Q: The target is the ribonuclease P protein component from Halanaerobiales.

Target sequence: MDNKDESFPKSERLTKTHQFQQVYNHGYSIANNLIVMYMLKKKQKQRRIGFSVSKKIGNAVVRNRIKRILKEIYRRNKNKLITNIDLVLIGRKRISDSSYQEIKRAVFDLFEQAKII

Starting minibinder sequence: QNEIFIFTPEEQKALNQLIIDVFSKYNATDGKMPKAEFERLMDKAFQDIEKIVDKVEAERKAKLAQ

In silico complex, binder last:
């Protein structure tokens, strides 16, 4: 486990309704042209992340592609993030037409602005 | 980075309220709301979030063009 920095274990996932509710109800959000990010800083050093893609963005194939890309960006770079935070990344309409590298830059621009990297 | 939108307190409250309203309805049913209905309400809230962000983006562009 320790030498698999690119995993996405259940402990790092927002899975319960209450967990999402805390982030959305009390979280701070920022956005760019591709992504809206909600974040909630907390005391526990157990980061959780969730991904949301509205049905207006595309069909299930398109939405699943976007979720997979966002998850991969997180998995491969999570060691650069602080651990006392919960995140939700919400894809905006334009994200469906964006490359992996464009989405990665958009995610990192938000991480840098929020100072969680 | 230059296209990052920092929301005013009023905008942030509106963005949060869209989701808070869905969870308020869900909690009022004591968790008995059908799953399909909860998902529909959440999807609509995400669409409304997009509309607010689009409006903020357009307003900022209009001001920069002046």
């Amino acid at each position: 486990m320790d030498n698999k920095d690119e995993s996405f274990p259940k402990s790092e996932r927002l899975t319960k309704t209450h967990q999402f509710q805390q982030v959305y109800n009390h979280g701070y959000s920022i956005a760019n042209n591709l992504i809206v990010m909600y974040m909630l800083k907390k005391k526990q050093k157990q980061r959780r992340i969730g991904f949301s893609v509205s049905k207006k963005i595309g069909n299930a194939v398109v939405r699943n592609r976007i979720k997979r890309i966002l998850k991969e960006i997180y998995r491969r770079n999570k060691n650069k993030l602080i651990t006392n935070i919960d995140l939700v990344l919400i894809g905006r309409k334009r994200i469906s037409d964006s490359s992996y590298q464009e989405i990665k830059r958009a995610v990192f621009d938000l991480f840098e602005q929020a100072k969680i990297i | 980075q230059n296209e990052i939108f920092i929301f005013t307190p009023e905008e942030q409250k509106a963005l949060n309220q869209l989701i808070i309203d869905v969870f308020s309805k869900y909690n009022a049913t004591d968790g008995k709301m059908p799953k399909a209905e909860f998902e529909r309400l959440m999807d609509k809230a995400f669409q409304d979030i997009e509309k607010i962000v689009d409006k903020v983006e357009a307003e900022r562009k209009a001001k920069l063009a002046q």

A: The structures and binding effects discussed here may be plausible, but all are predicted rather than measured.

Q: The first design changes binder I20->V. What happens?

A: I20, in the binder's first helix, rests against target N25. The design ranks about level with the start, which remains the running best. Valine still reaches N25, so isoleucine's extra carbon seems dispensable.

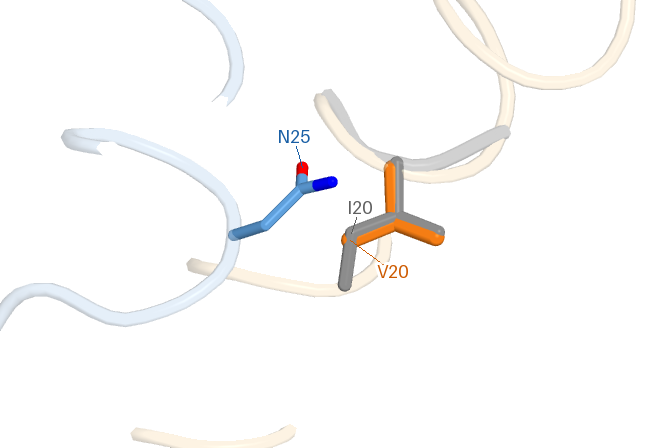
Binder I20->V beside target N25, with the old side chain gray, the new one orange and the target blue. These views use one predicted model apiece and draw its polar contacts as dashes; the description keeps to bonds found in a majority of the models.

Q: What about I6->V?

A: I6 lies in the binder's N-terminal loop and touches target Q113. The predicted effect is neutral, so isoleucine stays. Valine only grazes target I30 and Q113, which suggests that close contact here contributes little.

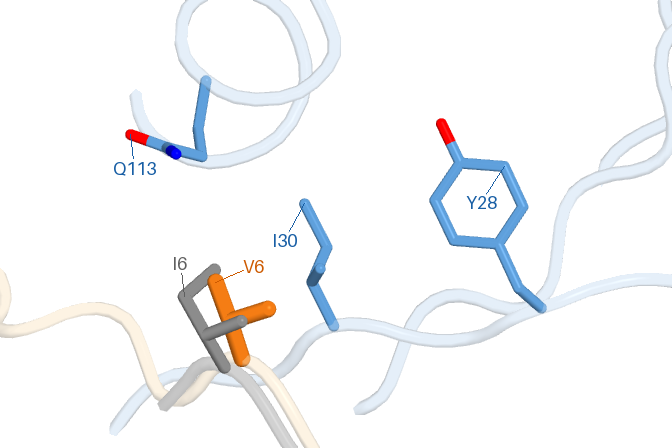
Binder I6->V with target Y28, I30 and Q113.

Q: And its neighbor, F7->H?

A: The ring of binder F7 lies across target strand residues S29, I30 and A31. This design ranks lower and is set aside. Histidine hydrogen-bonds to the side chain and backbone of S29 and still touches I30, but loses A31. Elsewhere, binder V53 gains target V36 while binder I49 loses target Y38. The new polar bonds apparently cannot replace a broad hydrophobic face.

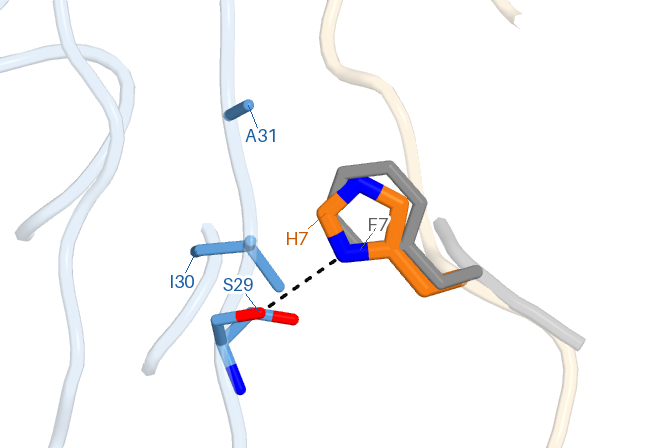
Binder F7->H with target S29, I30 and A31.

Q: How does F5->L fare?

A: In the same loop, binder F5 touches target A31 and N32, and its backbone hydrogen-bonds to that of A31. The change is expected to enhance affinity, and this design becomes the running best. Leucine keeps the backbone bond and the A31 contact while giving up N32. Farther away, binder F23 meets target Y24, and binder E50 bonds to the backbone of target K93. A smaller side chain may let the binder settle better, though the local contacts alone do not explain the gain.

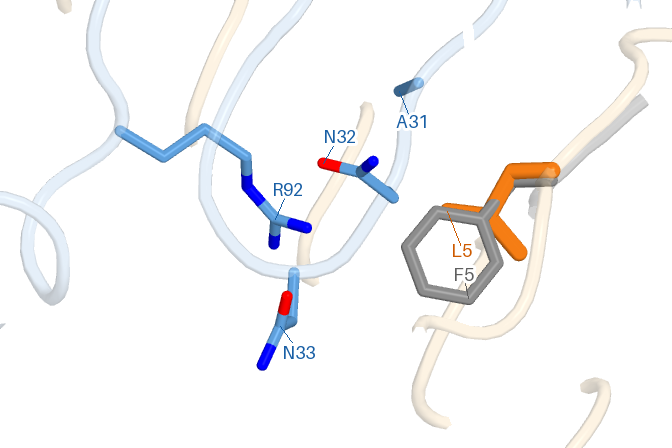
Binder F5->L with target A31, N32, N33 and R92.

Q: With L5 in place, what does D43->E do?

A: D43, in the binder's second helix, touches target S54 and K55 and hydrogen-bonds to the K55 backbone. The ranking hardly moves, and aspartate stays. Glutamate keeps those interactions and adds a hydrogen bond to S54, while binder F23 loses target Y24. Either length of acidic side chain appears to fit.

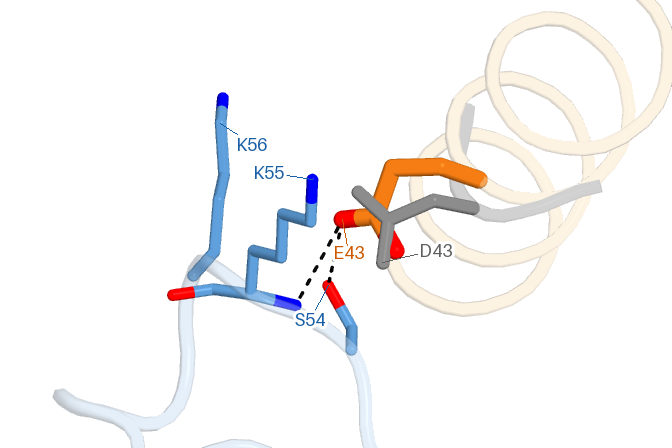
Binder D43->E with target S54, K55 and K56.

Q: What comes of I4->Q?

A: Binder loop residue I4 nestles against D109, L110 and Q113 on a target helix. The predicted effect is negative, so the change is dropped. Glutamine retains D109 and Q113 and bonds to the D109 backbone, but loses L110. Binder E50 also loses its bond to target K93, although binder I6 and F46 pick up target Q113 and Y24, respectively. A polar amide probably pays too much to shed its water at this spot.

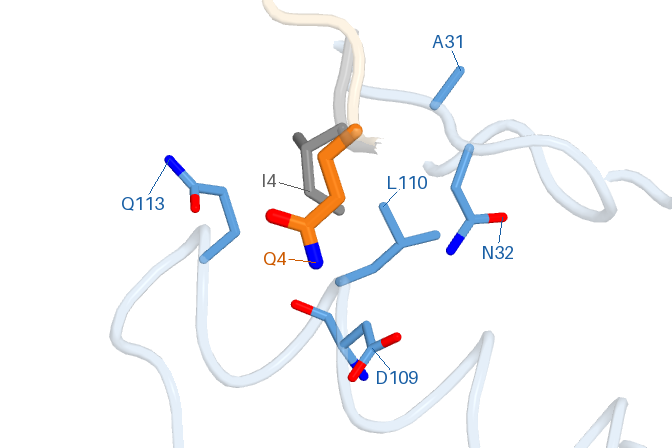
Binder I4->Q with target residues including D109, L110 and Q113.

Q: What if F23->N and F46->H come together?

A: F23, on the binder's first helix, spans target T17, F20, Q21 and Y24, while F46, on the second, meets target S52 and I90. The pair is expected to reduce affinity, and neither is kept. N23 reaches only Q21, whereas H46 keeps its neighbors and adds a hydrogen bond to S52. Lost aromatic coverage at position 23 is a plausible cause, but this design cannot separate the two changes.

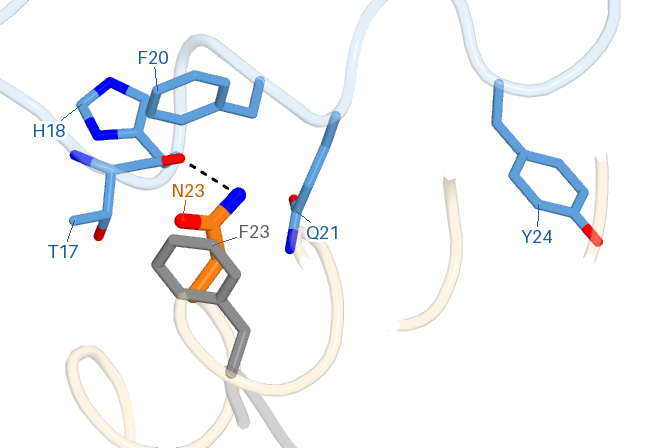
Binder F23->N with target T17, H18, F20, Q21 and Y24.

Q: How does E50->D compare?

A: From the second helix, binder E50 contacts target R92 and K93 and bonds to the K93 backbone. Little change in affinity is predicted, and the running best stands. Aspartate preserves the backbone bond and forms a salt bridge with R92, so a shorter acid seems able to do the job.

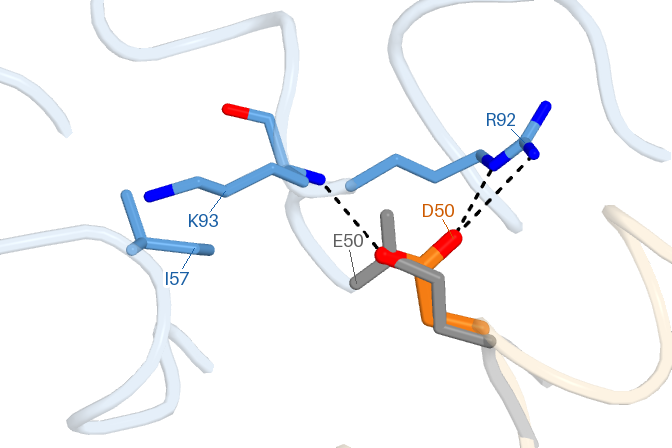
Binder E50->D with target I57, R92 and K93.

Q: What happens with I19->F?

A: I19 sits on the binder's first helix against target Y24. This design ranks far higher and becomes the running best. Phenylalanine touches both Y24 and target Y38. Around it, binder N16 meets target N25, the backbone of binder I20 bonds to N25, and binder M42 reaches Y24, though binder D43 no longer rests against target S54. The larger ring likely fills space between the tyrosines and helps seat the neighboring residues.

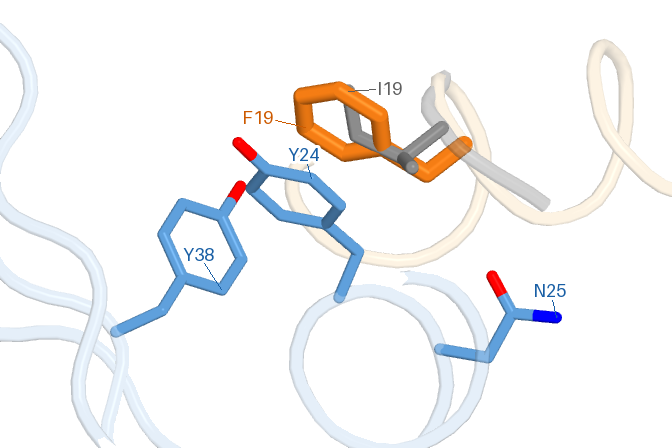
Binder I19->F with target Y24, N25 and Y38.

Q: Carrying L5 and F19 forward, what about I4->M?

A: Binder I4 still lies against target D109, L110 and Q113. The result is effectively a tie, so isoleucine remains. Methionine touches the same residues. Taken with the glutamine result, this suggests that hydrophobic character matters more here than exact shape.

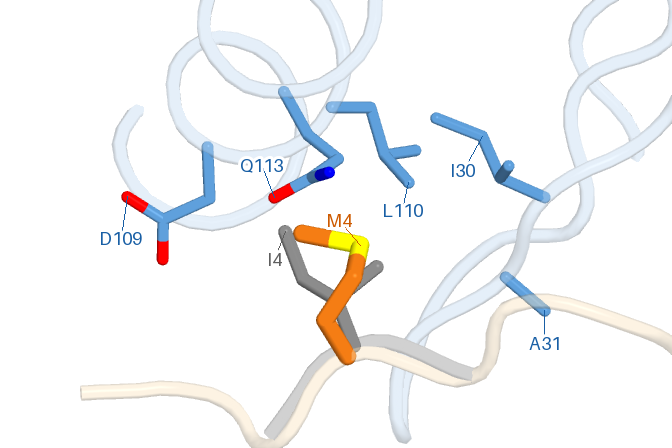
Binder I4->M with target residues including D109, L110 and Q113.

Q: And E3->L combined with D54->S?

A: Binder E3, in the loop, only skims target A31, N32 and N33, while binder D54, in the second helix, forms a salt bridge with target R92. The predicted effect is positive, and both changes enter the running best. L3 remains just as peripheral, and S54 hydrogen-bonds to R92 in place of the salt bridge. Binder V53 gains target V36, binder N2 loses target N32 and A106, and binder I4 loses target L110. These shifts offer no clear explanation, and neither change can take the credit alone.

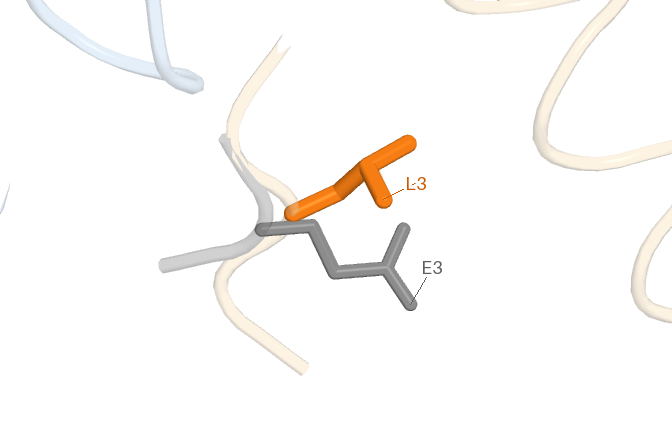
Binder E3->L, with no target residue near enough to be drawn.

Q: On that background, what does E50->V do?

A: Binder E50 now touches target R92 and K93, with a salt bridge to the former and a hydrogen bond to the backbone of the latter. The design ranks lower, so glutamate stays. Valine touches R92 but can make neither polar interaction, and binder N27 loses a hydrogen bond to target Q21. Since aspartate is tolerated, the carboxylate is probably what counts.

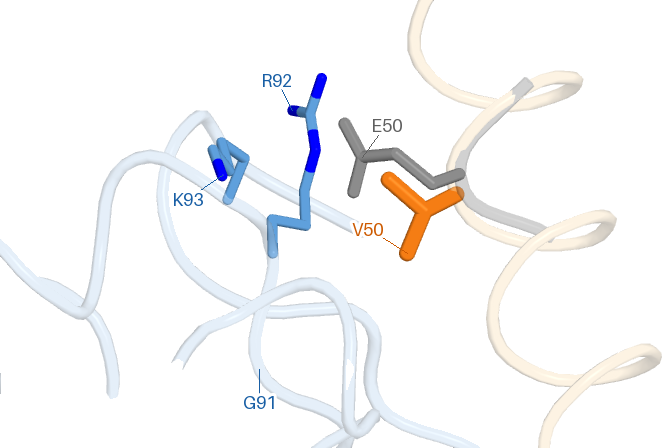
Binder E50->V with target G91, R92 and K93.

Q: How about I20->S?

A: Binder I20 leans on target N25 and also bonds to it through the binder backbone. Predicted affinity is essentially unchanged, and the change is not adopted. Serine keeps the backbone bond and trades the nonpolar contact for a side-chain hydrogen bond to N25, apparently an even exchange.

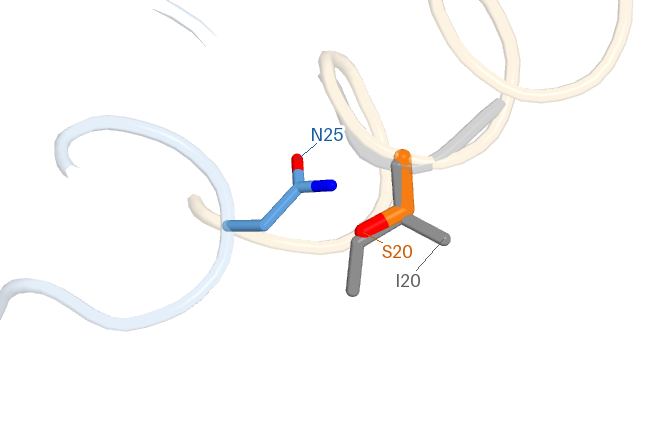
Binder I20->S beside target N25.

Q: What is the prediction for F7->S?

A: Binder F7 still covers target S29, I30 and A31. Serine is expected to reduce affinity, so phenylalanine is retained. The small side chain leaves that patch and merely brushes target Y28, while binder V53 loses target V36. As with histidine, the likely cost is the loss of a large nonpolar surface against the strand.

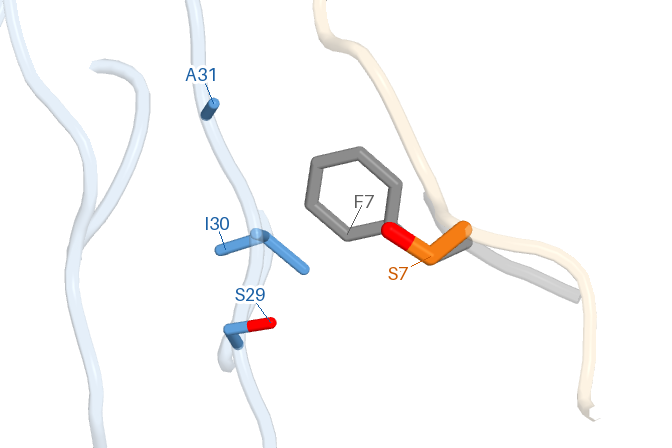
Binder F7->S with target S29, I30 and A31.

Q: How does I20->V behave in the current running best?

A: Binder I20 has both its side-chain contact and its backbone bond with target N25. Again the two designs rank alike, and isoleucine stays. Valine preserves both interactions, consistent with a position that asks little of its side chain.

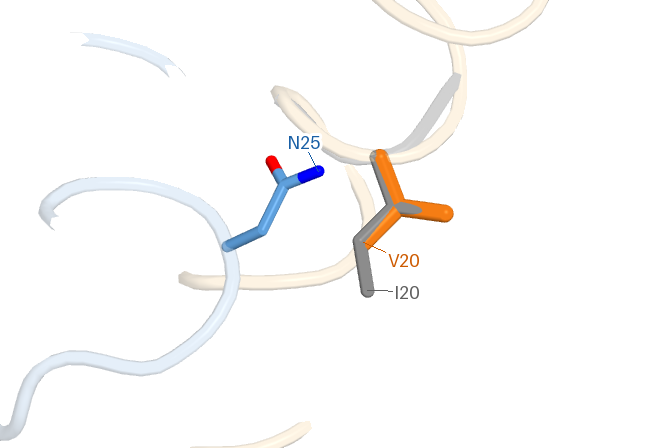
Binder I20->V beside target N25.

Q: And D43->E in this setting?

A: Binder D43 hydrogen-bonds to target S54 and the backbone of target K55, and lies against K55. The predicted effect is neutral here too, leaving the running best as it is. Glutamate holds those interactions and fits more closely against S54, but the extra reach seems to bring no advantage.

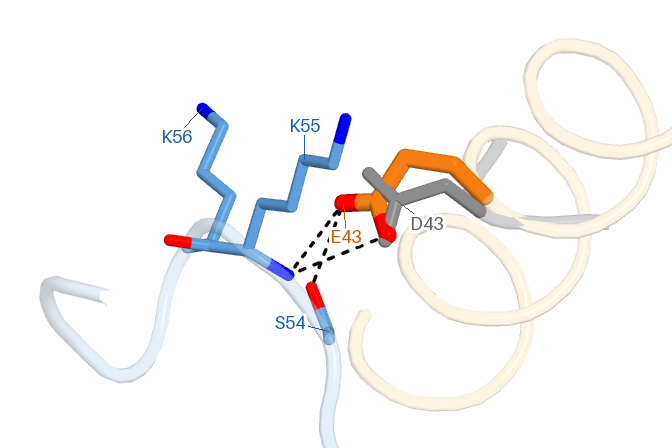
Binder D43->E with target S54, K55 and K56.

Q: What follows from F46->V?

A: The ring of binder F46 contacts target Y24, S52 and I90. The design ranks about the same and is not carried forward. Valine gives up those partners and touches target S54 instead. The contacts do not show why this costs so little, but the ring appears less important than its position suggests.

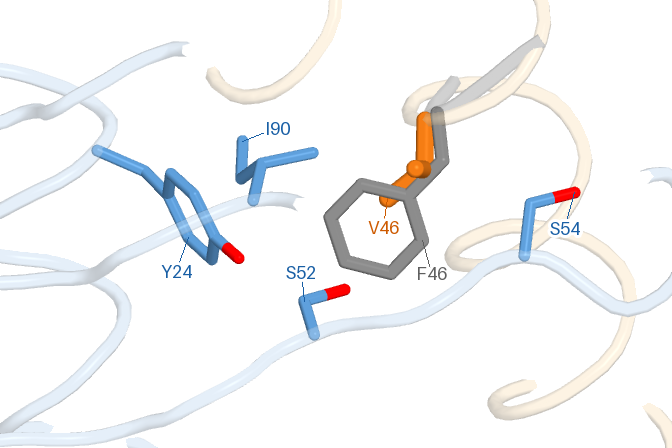
Binder F46->V with target Y24, S52, S54 and I90.

Q: What about F23->Y?

A: Binder F23 lies along target helix residues T17, F20, Q21 and Y24. No appreciable shift in affinity is expected, and phenylalanine stays. Tyrosine covers the same residues, suggesting that the ring does the work and the hydroxyl is simply accommodated.

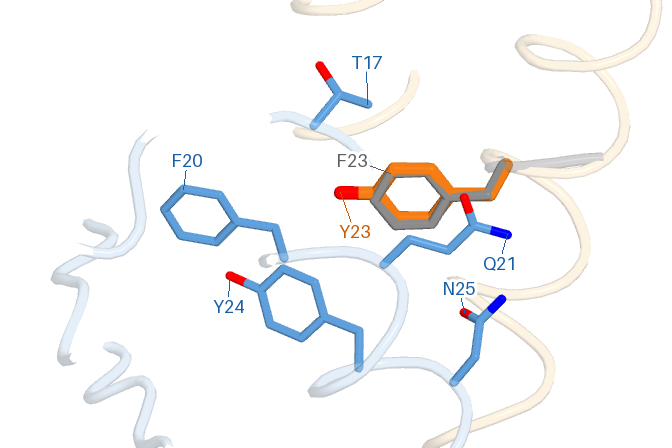
Binder F23->Y with target T17, F20, Q21, Y24 and N25.

Q: Which design is best overall?

A: It is the one carrying E3->L, F5->L, I19->F and D54->S. It ranks far higher than the start, and its interface is predicted with confidence.

Its sequence: QNLILIFTPEEQKALNQLFIDVFSKYNATDGKMPKAEFERLMDKAFQDIEKIVSKVEAERKAKLAQ

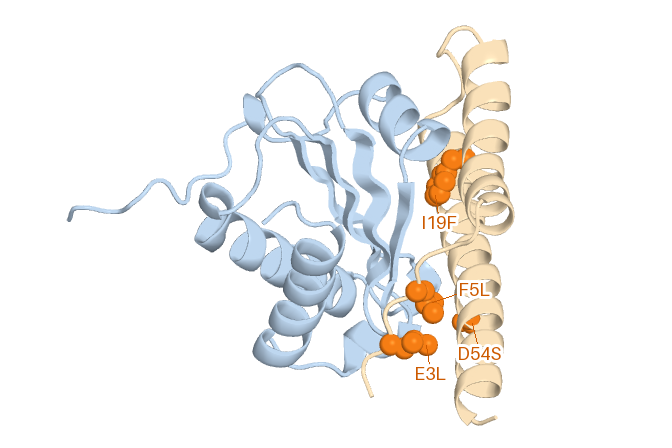
The whole final complex, with the target pale blue, the binder pale orange and side chains that differ from the start as orange spheres.

Q: So what does this target want from a binder?

A: The predictions favor hydrophobic coverage supported by a few polar anchors. The strongest gain comes from phenylalanine at binder position 19, against target Y24 and Y38. In the binder's loop, they favor isoleucine or methionine at 4, leucine over phenylalanine at 5, where the backbone pairs with target A31, and phenylalanine at 7 over the target strand. Either phenylalanine or tyrosine suits binder position 23.

On the binder's second helix, they favor an acid at 50, facing target R92 and K93. Serine at 54 and leucine at 3 are supported only as a pair. Binder positions 6, 20, 43 and 46 tolerate the single changes described. The predictions argue against polar replacements at 4 or 7, removing the acid at 50, and combining asparagine at 23 with histidine at 46. An added hydrogen bond is no assurance of better predicted binding, especially where it displaces a well-placed hydrophobic side chain.